# Minibinder design against a putative Fis-like DNA-binding protein

The target was a putative Fis-like DNA-binding protein from a Gammaproteobacteria bacterium.

Target sequence: MTRTSSAPLTQRKKNKKVTLEKAIKQLVGQYFTTIEQHQGNGVLHQELIRRVERELIHQVMKHTEHNQSQTAKILGISRTTLRKKLDDYQL

Starting binder sequence: SNPMEEIKAGLILAMLEVLLEIASEESLETAKEVREQLKEEGFSEELQKGFDRIVERYEEKLAS

This is the structural model for those sequences.
Amino acid sequence: MTRTSSAPLTQRKKNKKVTLEKAIKQLVGQYFTTIEQHQGNGVLHQELIRRVERELIHQVMKHTEHNQSQTAKILGISRTTLRKKLDDYQL
Amino acid sequence: SNPMEEIKAGLILAMLEVLLEIASEESLETAKEVREQLKEEGFSEELQKGFDRIVERYEEKLAS
Repeated sequence: MTRTSSAPLTQRKKNKKVTLEKAIKQLVGQYFTTIEQHQGNGVLHQELIRRVERELIHQVMKHTEHNQSQTAKILGISRTTLRKKLDDYQL
Repeated sequence: SNPMEEIKAGLILAMLEVLLEIASEESLETAKEVREQLKEEGFSEELQKGFDRIVERYEEKLAS
């Protein structure tokens, strides 16, 4: 039979996988360390925020099967605001 | 995987794309770790392909 051999090697928590939340924190830290060394200007900050927002909206739309009402509710914005952002981001 | 984890993975990919302009070994390491986790946990094919591509781009940028 197959081994799903997740047999515990110890009784302690052994799951060493990086969590996606931890990866986000690491990248945020790397981002700010880098911009402080180069210039620390707001242009890179605005570009990061814009790209993160676009991807957040894209992924929530995907998970709601493109239901704009549910997407707006999840994001905590109005449907009118969502439609504007979808157009601006070409989503 | 659940929808929230898919959203987190997509956000990580977007951040890596921004950081590619100033690619670092630390960002590449993070990208590789997430890529492996996505494969192990069976994330969407779209995200897995996105991470394969971004890792390749980081490796190319950092190669001398």

All structures and binding changes described here came from computational predictions of the interface, and none was measured.

## Trial 1: E46M

E46, in the binder's third helix, only grazed target K62. Replacing it with methionine reduced predicted binding, and the starting design remained the current lead. The variant could not be placed reliably on the target, but losing a negative charge near that lysine may have removed a useful attraction.

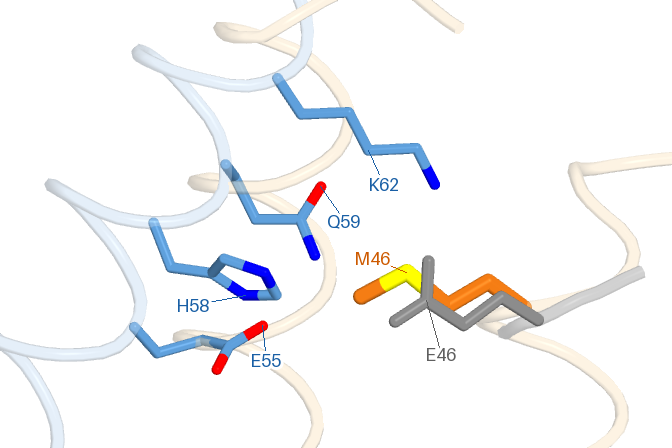
E46M overlaid on the earlier design's pose, with the old side chain gray, the new one orange and target E55, H58, Q59 and K62 blue. Here and below, any dashes link polar atoms that lie close in one sampled model; the text follows the consensus of the predictions, so the two can differ.

## Trial 2: E26H+L47V

Binder E26, in helix 2, rested against target Q30, while binder L47, in helix 3, had no consistent target contact. The double mutant ranked lower and was dropped. Its binding geometry was uncertain. Histidine may have suited Q30 less well, or valine, a poorer helix former than leucine, may have unsettled the binder's fold.

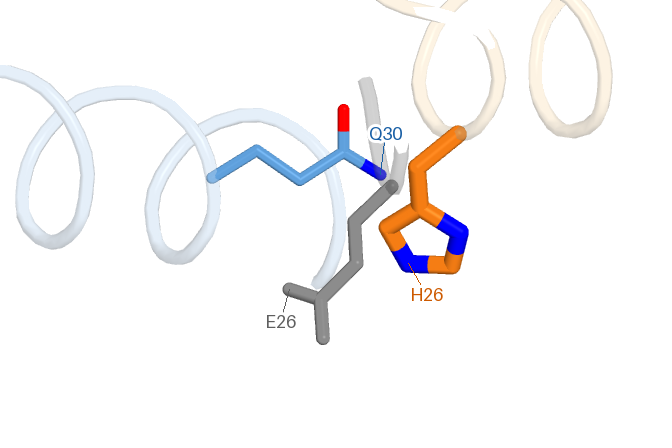
E26H beside target Q30.

## Trial 3: Q37F

This mutation put phenylalanine in place of binder Q37, a helix 2 residue hydrogen-bonded to the backbone of target V18. Predicted binding was essentially unchanged, and glutamine stayed. The ring lay against target V18 and L20, so the added nonpolar contact probably just offset the lost hydrogen bond.

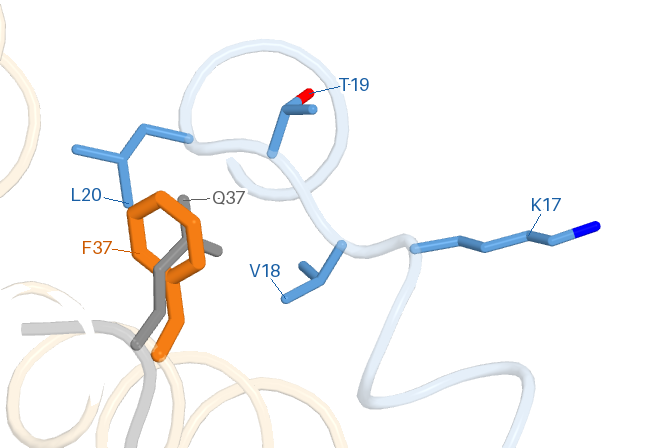
Q37F with target K17, V18, T19 and L20.

## Trial 4: A9K

A9, in binder helix 1, made glancing contact with target L20. With lysine there, the design came out behind in the prediction and was set aside. No dependable pose emerged, though a long, charged side chain plausibly fitted poorly where a methyl group had sat beside a leucine.

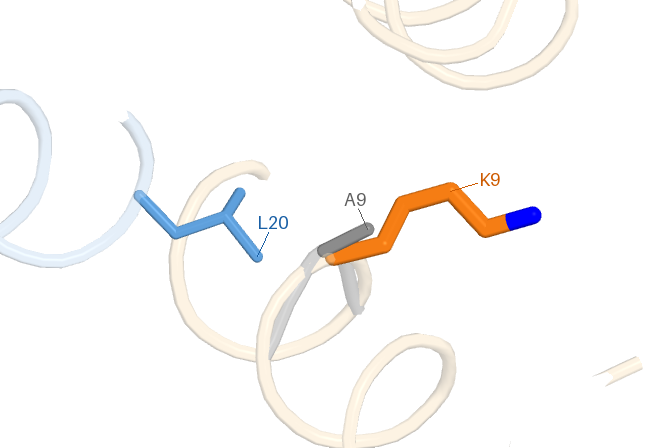
A9K next to target L20.

## Trial 5: I22Y

Binder I22 sat in the loop after helix 1 and touched target T34. Tyrosine at this position improved predicted binding, and the variant became the current lead.

Y22 kept the T34 contact, reached target H38 and L44, and formed a backbone hydrogen bond to target Q30. The larger ring probably helped by covering surface beyond the reach of isoleucine. Other contacts shifted too: binder A14 met target R51 and binder L19 met target Q30, while binder E26 lost its contact with Q30, binder S27 lost its backbone hydrogen bond to it, and binder T30 left target L27.

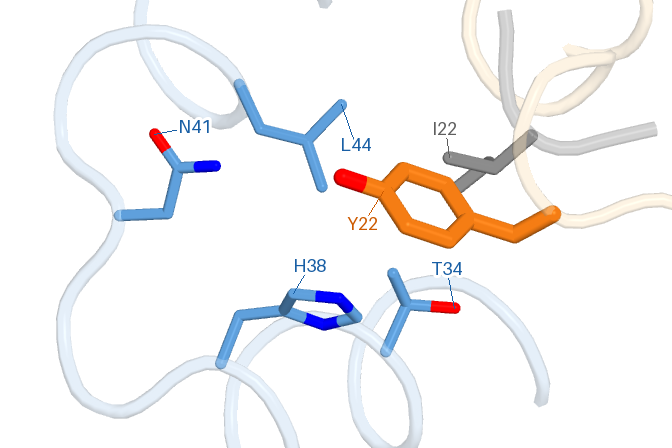
I22Y among target T34, H38, N41 and L44.

## Trial 6: A9N+L11F

Both mutations fell in binder helix 1, where A9 brushed target L20 and L11 lay against target V52 and E55. The pair was far inferior by the score and was discarded. Without a trustworthy pose, the cause stayed open. Phenylalanine may have crowded the target helix, while asparagine is both larger than alanine and less favorable in a helix.

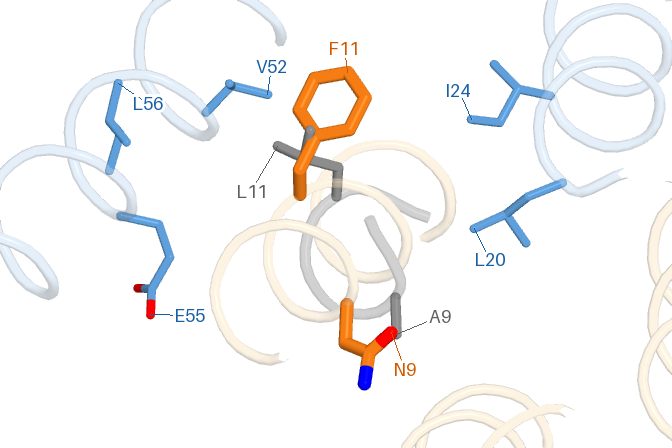
A9N+L11F with target L20, I24, V52, E55 and L56.

## Trial 7: E26L+E33R

In helix 2 of the current lead, E26 had no persistent target contact and E33 touched target V18. Changing them to leucine and arginine greatly reduced predicted binding, so neither was kept. The modelled complex was unreliable. Arginine might have been repelled by the lysine-rich target stretch just before V18, but its effect could not be separated from that of E26L.

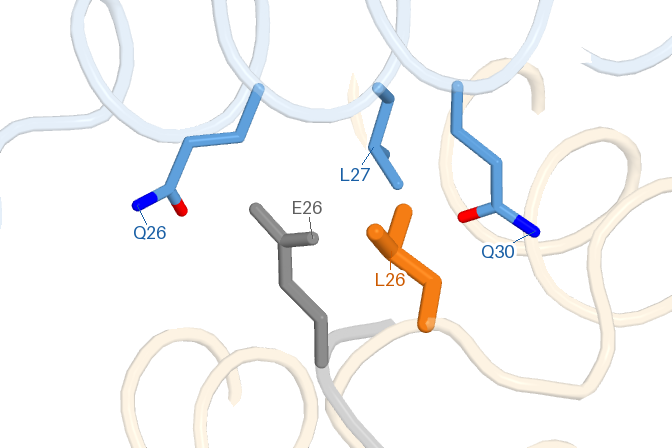
E26L superimposed on the earlier design's pose, near target Q26, L27 and Q30.

## Trial 8: M15N+Y22K

Binder M15, in helix 1, nestled against the nonpolar target residues L27, V28 and L48. Binder Y22 covered target T34, H38 and L44 and made its backbone hydrogen bond to target Q30. With asparagine and lysine in their places, the design ranked far lower and was rejected. It had no well-defined pose. Putting polar groups at two sites of nonpolar or aromatic packing was the likely cost, although either mutation could have dominated.

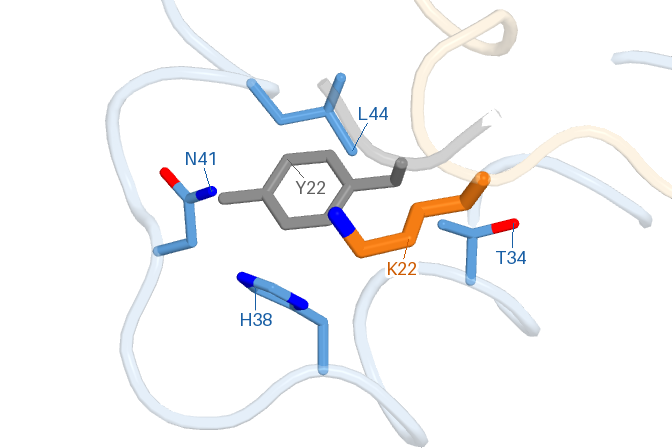
Y22K with target T34, H38, N41 and L44.

## Trial 9: I12Q

Glutamine replaced binder I12, which faced target L20, A23 and I24 from helix 1. Predicted binding was sharply reduced, and isoleucine was retained. The new contacts could not be established, but all three of the old partners were nonpolar. An amide buried among them would probably give up hydrogen bonds to water without finding replacements.

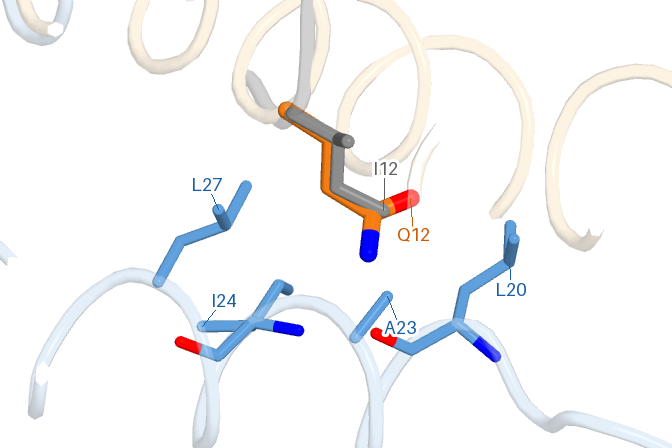
I12Q laid over the earlier design's pose, with target L20, A23, I24 and L27.

## Trial 10: L16I

Binder L16, one turn farther along helix 1, leaned on target L27. Its isomer isoleucine came out behind in the prediction and was not adopted. The variant's placement was uncertain. Since size and hydrophobicity hardly changed, shape was the likelier cause: isoleucine branches closer to the backbone, which restricts how it fits in a helix.

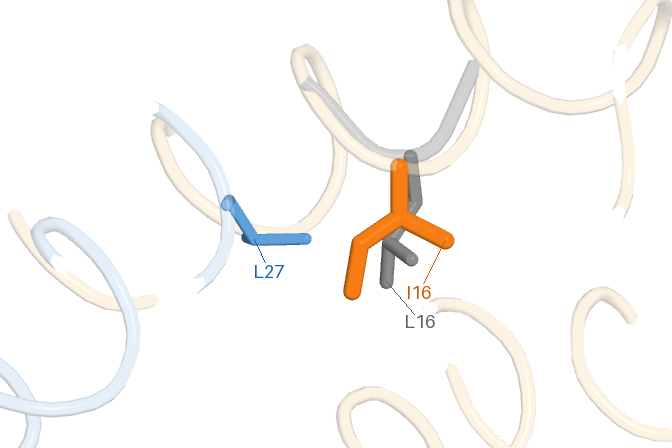
L16I beside target L27.

## Trial 11: I7L

Near the start of helix 1, binder I7 contacted target Q59. The leucine variant ranked about level with the current lead, which therefore kept I7. L7 touched target E55 and L56 as well as Q59, but binder P3 lost its contact with target H63. The gain and loss may have cancelled out.

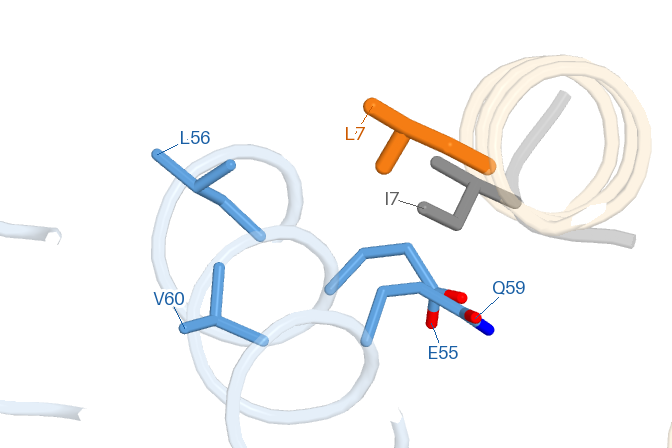
I7L facing target E55, L56, Q59 and V60.

## Trial 12: G10H+E33Q

Binder G10, in helix 1, scarcely reached target E55, and binder E33 lay against target V18. With histidine and glutamine, the design came out far ahead in the prediction, and both mutations joined I22Y in the current lead.

H10 sat against target E55 and Q59 and hydrogen-bonded to Q59, while Q33 kept the V18 contact. Binder L11 traded target V52 for L56, and binder A14 and E26 picked up target E55 and Q30, respectively. Binder K8 lost target I24, and binder I12 lost target A23. Histidine plausibly filled a gap beside two polar residues and steadied the helix by replacing a flexible glycine. This trial alone could not divide the credit between the mutations.

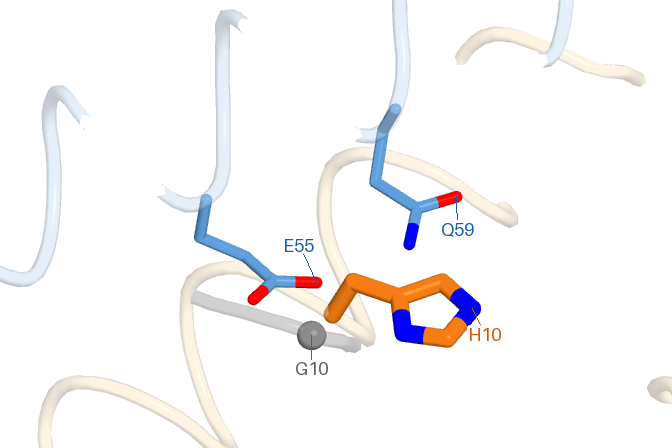
G10H with target E55 and Q59.

## Trial 13: M15W

In the current lead, binder M15 touched target L27 and L48. The tryptophan variant was superior by the score and was carried forward.

W15 held both contacts and added target V28 and Y31. Nearby, binder L19 gained target L44, although binder L16 lost target L27 and binder K8 lost target E21. The broad indole ring probably filled this hydrophobic patch between two target helices more completely than methionine had. That reading also fitted the earlier result for the pair containing the small, polar N15.

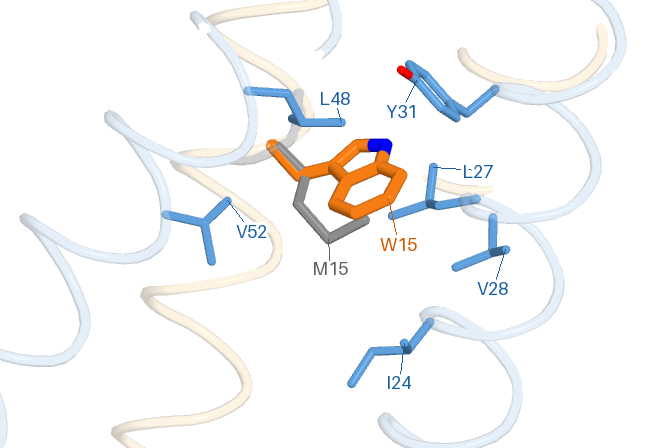
M15W amid target I24, L27, V28, Y31, L48 and V52.

## Trial 14: V34A

V34, in binder helix 2, made only light contact with target V18, L20 and A23. Trimming it to alanine reduced predicted binding substantially, so valine stayed.

A34 still skimmed L20 and A23. Binder L19 lost target Y31, and binder L16 regained target L27. These modest shifts did not explain so large an effect. Valine may have supported the packing between the binder's own helices.

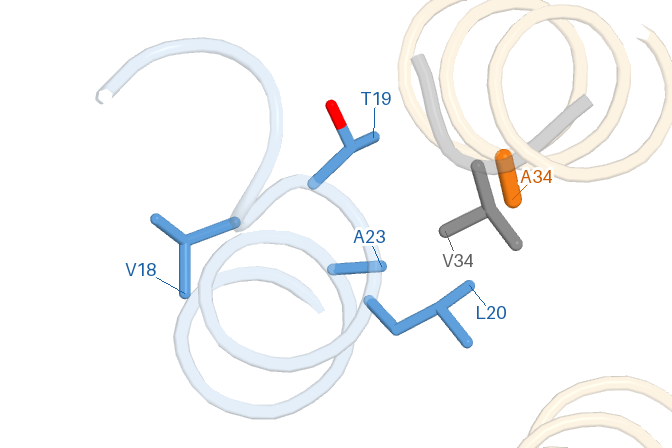
V34A near target V18, T19, L20 and A23.

## Trial 15: L11I

Binder L11 rested on target E55 and L56. With isoleucine substituted, the design ranked lower, leaving the current lead as it was. I11 touched both residues and target V52 as well, so lost contacts could not account for the result. As at binder position 16, branching next to the backbone may have suited the helix less well.

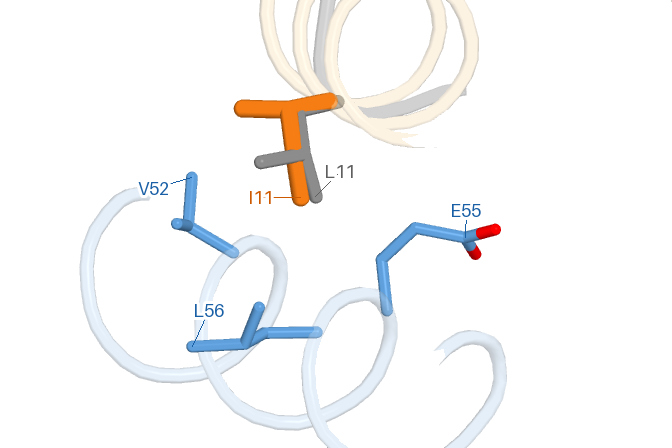
L11I opposite target V52, E55 and L56.

## Trial 16: A9M

Methionine replaced binder A9, which still lay at the fringe of target L20. The variant fell far behind in the prediction and was dropped.

M9 made fuller contact with L20, but binder I12 lost its own contact there. Binder A14 and L19 also parted from target R51 and Y31, respectively, while binder L16 regained target L27. The longer side chain may have nudged helix 1 out of position. A need for a small residue would also fit the lysine and asparagine variants, though asparagine was never tried alone.

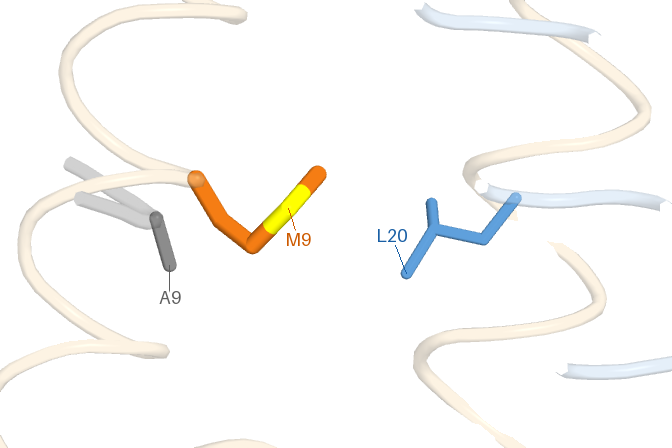
A9M alongside target L20.

## Trial 17: H10G+L11I

This pair returned binder H10, which contacted target E55 and Q59, to glycine, and put isoleucine at binder L11, which contacted target E55 and L56. Predicted binding was greatly reduced, and the current lead stood.

G10 only brushed E55, and I11 made faint contact with target V52 and E55. Binder W15 and L16 gained target V52 and L27, respectively, while binder L19 lost target L44. Because L11I alone had cost less against the same lead, the comparison suggested that H10 contributed in its own right.

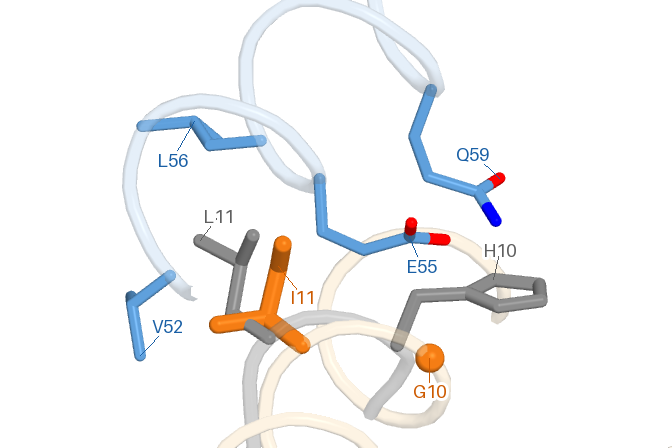
H10G+L11I with target V52, E55, L56 and Q59.

## The design with G10H+M15W+I22Y+E33Q

The best design overall carried these four mutations. It ranked far higher than the starting design, and its interface was predicted with confidence.

Final binder sequence: SNPMEEIKAHLILAWLEVLLEYASEESLETAKQVREQLKEEGFSEELQKGFDRIVERYEEKLAS

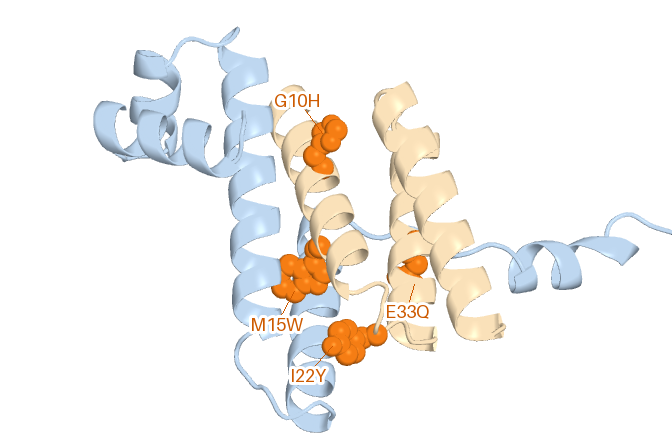
The whole final complex, with the target pale blue, the binder pale orange and the side chains that differ from the start as orange spheres.

## What the predictions favored against this target

Binder helix 1 carried most of the modelled interface. The predictions favored a hydrophobic center, with I12 against target L20 and I24, L11 against target E55 and L56, and a large aromatic, W15, across target L27, V28, Y31 and L48. On either side they favored rings with polar groups: H10 beside target E55 and Q59, and Y22 over target T34, H38 and L44.

Around this center, binder E17, E40 and E46 formed salt bridges with target R51, K17 and K62, respectively, and binder T30 hydrogen-bonded to target Q26 and Q30. Of these binder positions only 46 was varied, and glutamate was preferred to methionine. Binder Q33 lay against target K16 and V18, but its own contribution was never isolated. Binder positions 7 and 37 allowed some freedom, accepting leucine and phenylalanine without a clear predicted change.

Within the binder, the predictions argued against enlarging A9, shrinking V34, making I12 polar, or exchanging L11 or L16 for isoleucine. Polar or charged replacements at 15 and 22, and arginine at 33, fared poorly too, though only as parts of pairs. Light contact with the target did not make a position safe to change, as A9 and V34 showed, and extra contacts at 9 and 11 came with weaker predicted binding.